The target is protein subunit release factor A from Chryseobacterium.

Target sequence: MENKEELTNRLKNLLKRKEEFSILLENFNFQTKKEADQYIKNNQSKFDELKKITEEIREVKFLLMTPQEKNQYLEEQKKLKEKYSGN

Starting binder: DDKTEEYMILLIELLIDFAPDKKGKNKEKVLKILNFFEKHYPDSEEVREAVKEAKDIVEEALKKQ

Predicted structure:
């Protein structure tokens, strides 16, 4: 089980790795949906890697949360479930 | 289709993470990208909601400059 210092360092490294994906935003300059869809398809492996990093960041951030932050996070998750449930 | 929408959500999240560190000069670029998503993916509730949240976050971050 990782302690707080280990989790903080892991989060720092994950954020640094995620920063390397900023190029996906810098290159995003399209006029049509078709161009954007093709761009995403051409970079699918980078998006899959970004997804894994983003998921891991979310997990580490949750583990580092104070009780107050966890309550706020859970409240936000409740709102999302209500929206996707259709009511 | 579902992957395309998911990847766009990831881009919007990436935009949120890195746009607030950029001074006000990047506001136009950020809003241009967010408006693109809003314009071209109108039938996706998830994209629409993410754009709305991102606009709120970016505007709040820019007020603190």
């Amino acid at each position: 089980m990782e302690n707080k210092e280990e989790l903080t360092n892991r989060l720092k490294n994950l954020l640094k790795r995620k920063e390397e994906f900023s190029i996906l935003l810098e290159n995003f300059n399209f006029q049509t949906k078709k161009e954007a869809d093709q761009y995403i398809k051409n970079n699918q492996s980078k998006f899959d890697e970004l997804k894994k990093i983003t998921e891991e960041i979310r997990e580490v951030k949750f583990l580092l949360m104070t009780p107050q932050e966890k309550n706020q996070y859970l409240e936000e998750q409740k709102k999302l479930k209500e929206k996707y449930s259709g009511n | 289709d579902d992957k395309t929408e998911e990847y766009m959500i990831l881009l919007i999240e990436l935009l949120i993470d890195f746009a607030p560190d950029k001074k006000g000069k990047n506001k136009e670029k950020v809003l241009k990208i967010l408006n693109f998503f809003e314009k071209h993916y109108p039938d996706s509730e998830e994209v629409r909601e993410a754009v709305k949240e991102a606009k709120d976050i970016v505007e709040e971050a820019l007020k603190k400059q």

All structures and binding effects described here are computed, and none is measured.

Trial 1 makes the replacement F37L in the binder, which is predicted to improve binding over the starting design. In helix 2, phenylalanine and leucine both rest against target F28. The smaller side chain may fit more comfortably, but the contacts alone do not explain the gain. This variant becomes the incumbent, the best design so far.

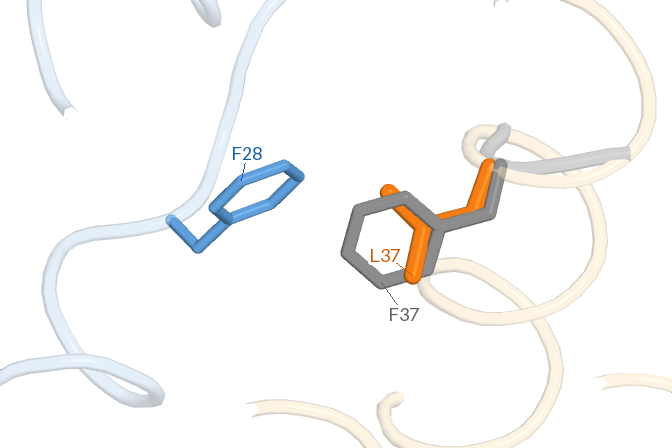
F37L beside target F28, with the old side chain in gray, the new one in orange and the target residue in blue. These views use one predicted model apiece and draw its polar contacts as dashes; the text follows the consensus of the predictions, so the two can differ.

In trial 2, the K3E+Y7A+F18L+I57T variant loses predicted affinity. Binder Y7, in helix 1, lies against target I40, Q44 and F47 and hydrogen-bonds to target D48, whereas alanine reaches only I40 and F47. Binder L18 meets target E19 and S22, positions 3 and 57 have no lasting contact, and binder L37 leaves target F28. Shrinking residue 7 so drastically may cost buried surface, but its effect is not isolated. The incumbent stays.

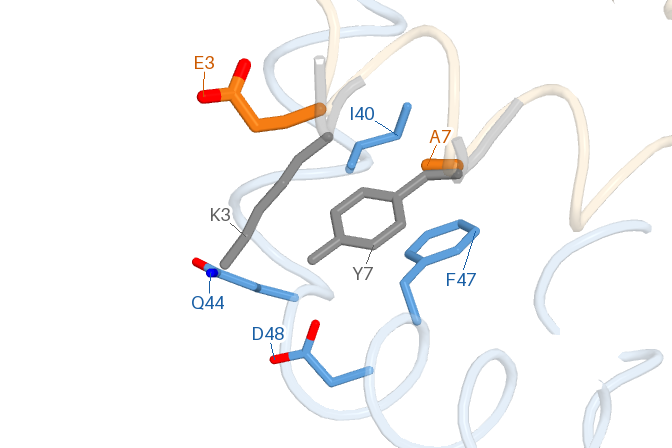
Y7A and K3E with target I40, Q44, F47 and D48.

Given L11M in trial 3, the model expects essentially unaltered binding. Binder L11, in helix 1, sits in a hydrophobic patch formed by target L24, L25, F28 and F47. Methionine retains only L25 and F28, and binder L37 also loses target F28. New contacts from binder K29 and I33 to the same region may compensate. Leucine is kept.

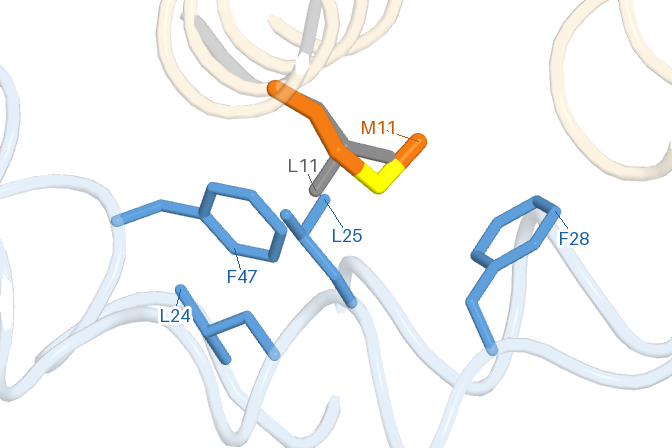
L11M with target L24, L25, F28 and F47.

Trial 4 changes the binder by K3S+Y7W+L11F+Y41D. What follows is a large predicted impairment. Binder W7 lacks the hydrogen bond to target D48, F11 no longer reaches target L24, and D41, in a loop, gives up tyrosine's packing against target K33 and hydrogen bond to target D37. The binder shifts on the target, and its E6, L10 and L14 lose contacts too. Larger rings may crowd helix 1, although the blame cannot be divided among the replacements. None is kept.

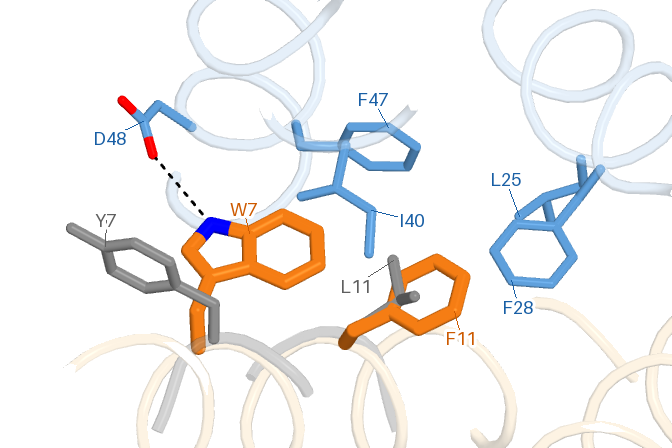
Y7W and L11F with target L25, F28, I40, F47 and D48, the old binder superimposed on the new pose.

Trial 5 is A19V+D21E+K29H+E49D, and the computed verdict is an improved binder. In helix 2, binder K29 hydrogen-bonds to the backbone of target E26, while H29 bonds to the backbone of target L25 and F28. In helix 3, the previously unengaged position 49 now forms a salt bridge with target K83 and both packs against and hydrogen-bonds to target Y84. Binder E45 and E46 join it on that tyrosine. Binder V19 makes no lasting contact, and E21 sits near the like charge of target E19. The new polar contacts plausibly outweigh that repulsion, and the whole set enters the incumbent.

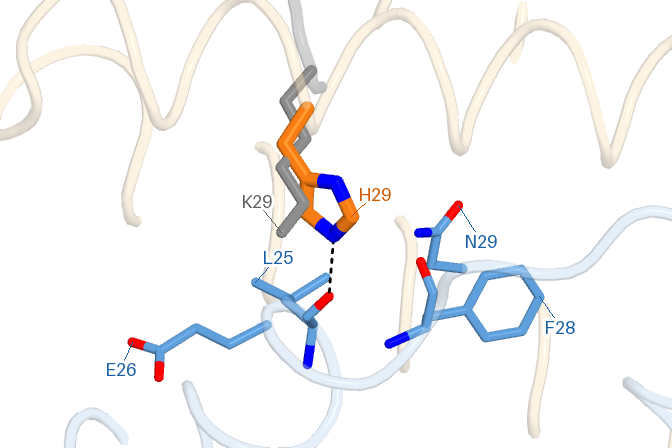
K29H with target L25, E26, F28 and N29.

What L15I+H29K+E60K does to predicted binding in trial 6 is essentially nothing. Binder I15 covers target L25 as leucine does, K29 returns to the backbone of target E26, and K60 stays clear of the target. Since undoing the histidine costs little here, the preceding gain may owe more to the helix 3 contacts. The incumbent is unchanged.

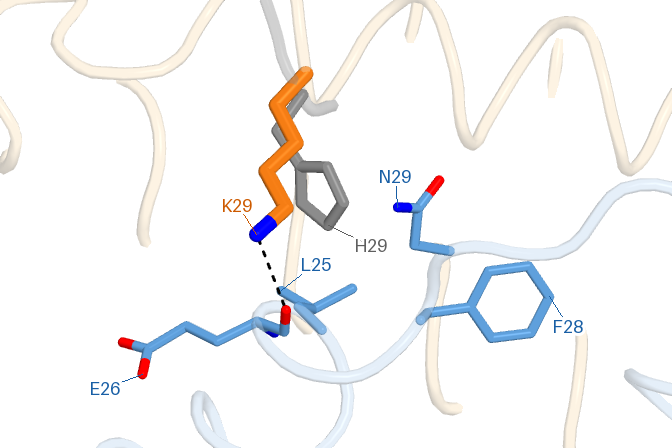
H29K with target L25, E26, F28 and N29.

In trial 7, the K3S variant keeps its predicted affinity. Binder K3, in the loop before helix 1, only grazes target Q44. Serine loses that touch, while binder Y7 gains a hydrogen bond to the same glutamine. Position 3 appears to contribute little, and lysine stays.

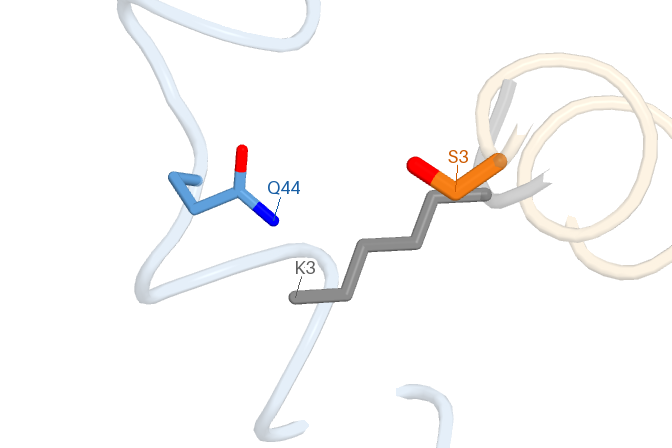
K3S with target Q44.

Given T4I+Y7K+V30G in trial 8, the model expects improved binding. In helix 1, binder I4 settles against target D37 and I40, which threonine merely brushes. Binder K7 retains target I40 and F47, presumably through the hydrocarbon part of its side chain, but loses target Q44 and the hydrogen bond to D48. That bond therefore seems dispensable, and its loss is a weak explanation for trials 2 and 4. Position 30 stays off the interface. Elsewhere, binder M8 gains target A36, and binder K22 pairs with target E19. Fuller packing near the start of helix 1 is a reasonable reading of the gain, and all three replacements are carried forward.

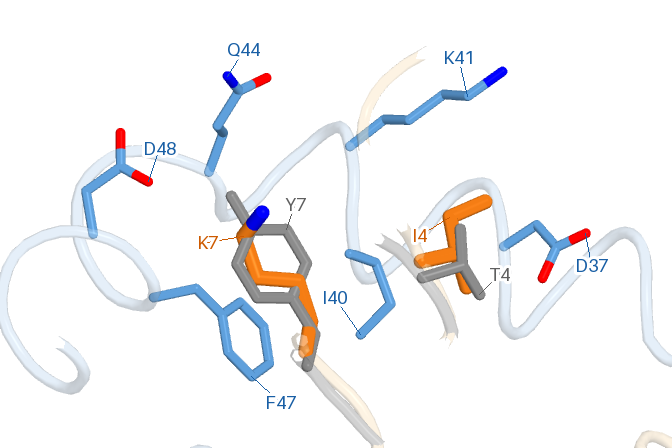
Y7K and T4I with target D37, I40, K41, Q44, F47 and D48.

Trial 9 changes the binder by P20K, with no net effect on modelled binding. Neither side chain, late in helix 1, holds on to the target. Nearby, a salt bridge between binder E21 and target K18 appears as the one between binder K22 and target E19 disappears, perhaps an even exchange. Proline remains.

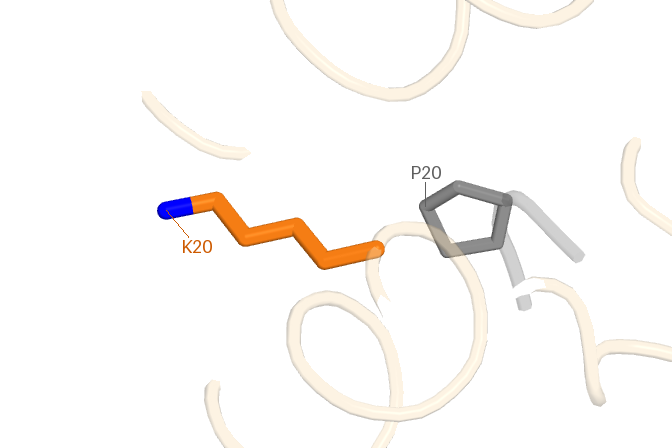
P20K with the old binder superimposed on the new pose and no target residue near enough to draw.

Trial 10 is D2E+I4L+E13R+F36P, and the predicted verdict is a severely impaired binder. Binder F36, in helix 2, spreads across target F28, F30, Q31, T32 and A36. Proline only skims F30 and Q31 and, lacking a backbone amide hydrogen, tends to disrupt helices. E13R removes a salt bridge to target R58 and puts a positive charge in its place. Binder L4 preserves the contacts of isoleucine, and position 2 is peripheral. F36P is the leading suspect, though it is not tested alone. The incumbent stands.

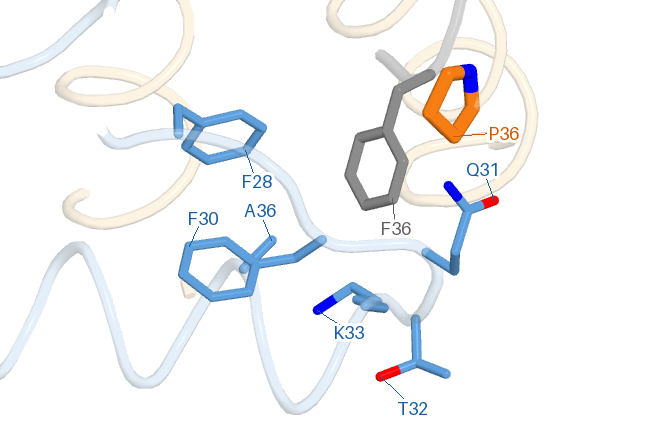
F36P with target F28, F30, Q31, T32, K33 and A36.

In trial 11, I4R+E13Q+F18E+K22A is predicted to reduce binding. Binder R4 forms a salt bridge with target D37, but abandons target I40 and approaches the positive target K33. Binder F18, in helix 1, lies along target L15, K18 and E19, and glutamate trades that packing for a hydrogen-bonded contact with target S22. Binder Q13 and A22 lose the salt bridges to target R58 and E19, respectively. The new polar contacts apparently fail to repay these combined losses, and the set is dropped.

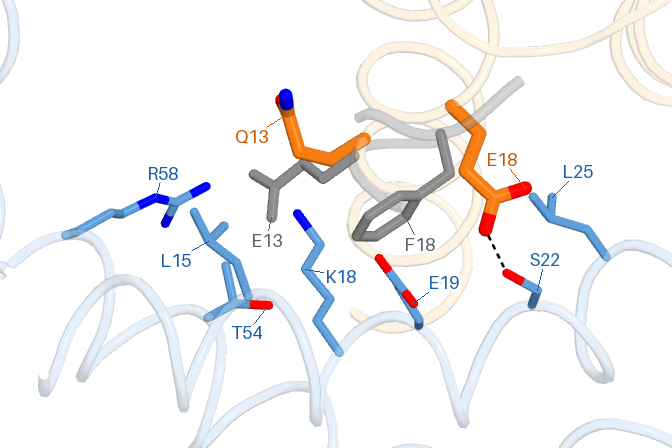
F18E and E13Q with target L15, K18, E19, S22 and R58.

In trial 12, the L15I+F18L+E45K+L62I variant loses computed affinity. Binder I15 still meets target L25, L18 exchanges target L15 and K18 for S22, and position 62 is away from the interface. Binder E45, in helix 3, rests against target K83 and Y84, whereas lysine holds neither. Repulsion from target K83 is one possible cause, and the smaller side chain at binder position 18 is another. The incumbent is retained.

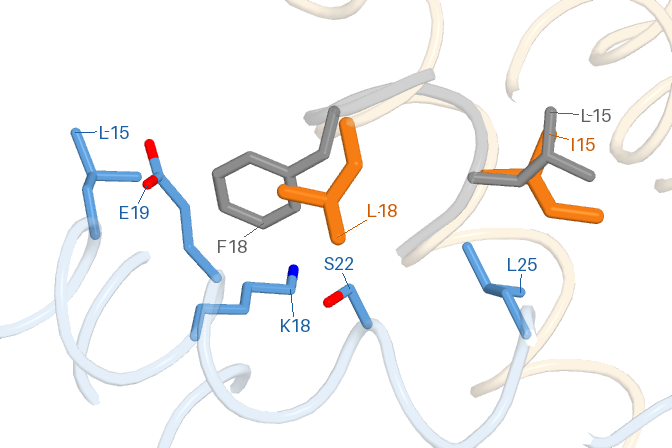
F18L and L15I with target L15, K18, E19, S22 and L25.

Given F18L+G30A+V47L+K63A in trial 13, the model expects about the same binding. Binder L18 again lies against target E19 and S22, and the other replaced positions do not engage the target. Binder K22 loses its salt bridge, while binder D17 gains packing against target K18. Leucine at 18 is tolerated in this company, which moves suspicion for trial 12 toward E45K. Nothing is carried forward.

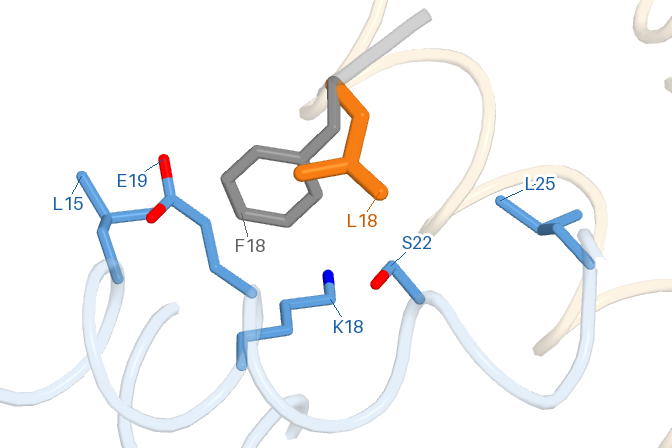
F18L with target L15, K18, E19, S22 and L25.

Trial 14 changes the binder by K7W+H29L+I33W+H40D, and a large impairment of predicted binding follows. In helix 2, the L29 side chain cannot hydrogen-bond to the target backbone, and D40 nearly loses the contact that histidine makes with target K33. The tryptophans keep their predecessors' partners, yet binder I4 leaves target I40 and binder M8 leaves target A36. Their bulk may hold neighboring residues off the surface. Tryptophan at 7 also figures in the heavy loss of trial 4, but is isolated in neither case. The incumbent stays.

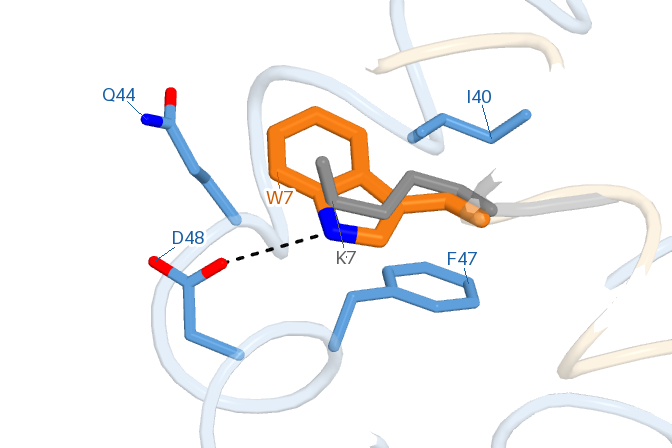
K7W with target I40, Q44, F47 and D48.

Trial 15 is E5D+E13Q+E28Q, and the computed verdict is an equivalent binder. Binder positions 5 and 28 have no lasting partners. In helix 1, Q13 replaces the salt bridge to target R58 with glancing contacts, and binder I4 slips off target I40. The bridge appears optional, so its loss alone is unlikely to explain trials 10 and 11. These replacements are not adopted.

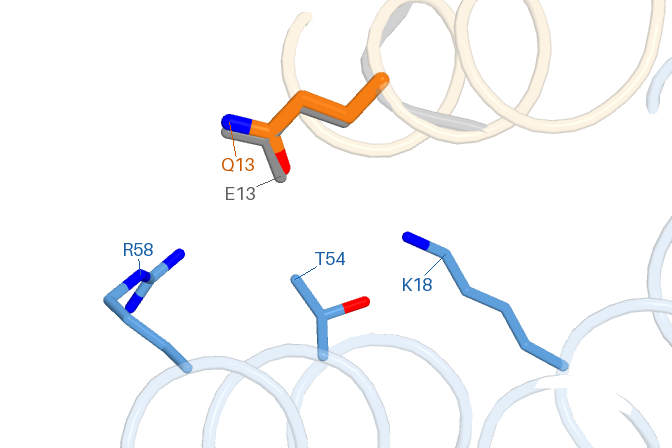
E13Q with target K18, T54 and R58.

In trial 16, L15I alone does essentially nothing to predicted binding. Either isomer at this helix 1 position covers target L25, and binder L10 picks up target L50. This agrees with trial 6 and makes L15I an unlikely cause of the loss in trial 12. The incumbent keeps leucine.

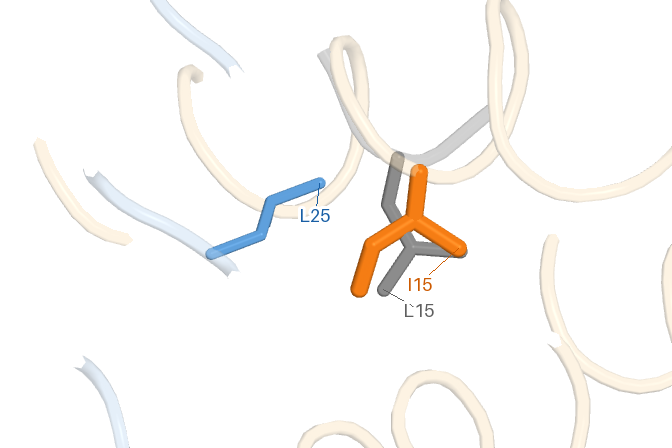
L15I with target L25.

In trial 17, the E45A variant keeps its predicted affinity. Alanine in helix 3 still touches target Y84 but no longer reaches target K83. The acid is thus dispensable, and if E45K is responsible in trial 12, the likelier reasons are its positive charge or its loss of target Y84. Glutamate stays.

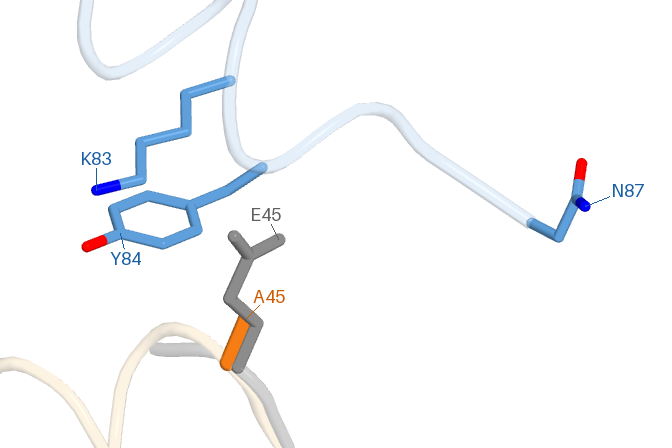
E45A with target K83, Y84 and N87.

The best design overall is the incumbent from trial 8, which carries T4I+Y7K+A19V+D21E+K29H+V30G+F37L+E49D. It is predicted to bind far better than the starting design, and its interface is modelled with confidence.

Final binder: DDKIEEKMILLIELLIDFVPEKKGKNKEHGLKILNFLEKHYPDSEEVRDAVKEAKDIVEEALKKQ

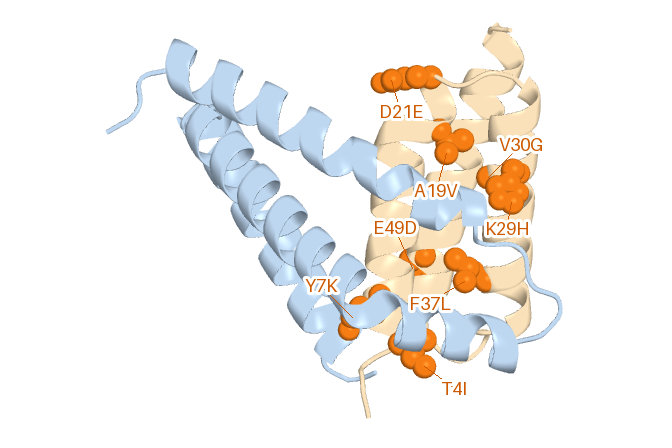
The whole final complex, with the target in pale blue, the binder in pale orange and the side chains that differ from the start as orange spheres.

Against this target, the predictions favor a hydrophobic face built from helices 1 and 2. Binder M8, L11, L14, L15, I33 and F36 cover a surface that includes target F21, L24, L25, F28, A36, I40, F47 and L50. Medium-sized nonpolar side chains suit most of these positions, with methionine tolerated at 11 and isoleucine at 15, while 36 carries a broadly contacting aromatic ring. Leucine is preferred to phenylalanine at 37, the only gain traced to a single replacement. The favored design also has an aliphatic residue at 4, a long side chain at 7 that lies on target I40 and F47, and a hydrophobic residue at 18.

Around that face, the predictions favor complementary polar groups. Binder D49 engages target K83 and Y84, histidine or lysine at 29 bonds to the target backbone, and binder H40 and Y41 meet target K33, with the tyrosine also bonding to target D37. Binder E6 and D17 pair with target K51 and K18, though neither is tested by replacement, and the charges at binder 3, 13 and 45 appear optional.

The choices to avoid are inferred from combined replacements and are therefore less certain. The predictions disfavor designs with proline at 36, bulkier rings at 7, 11 or 33, charged residues at 4 or 18, leucine at 29, aspartate at 40 or 41, or positive charges facing target R58 and K83.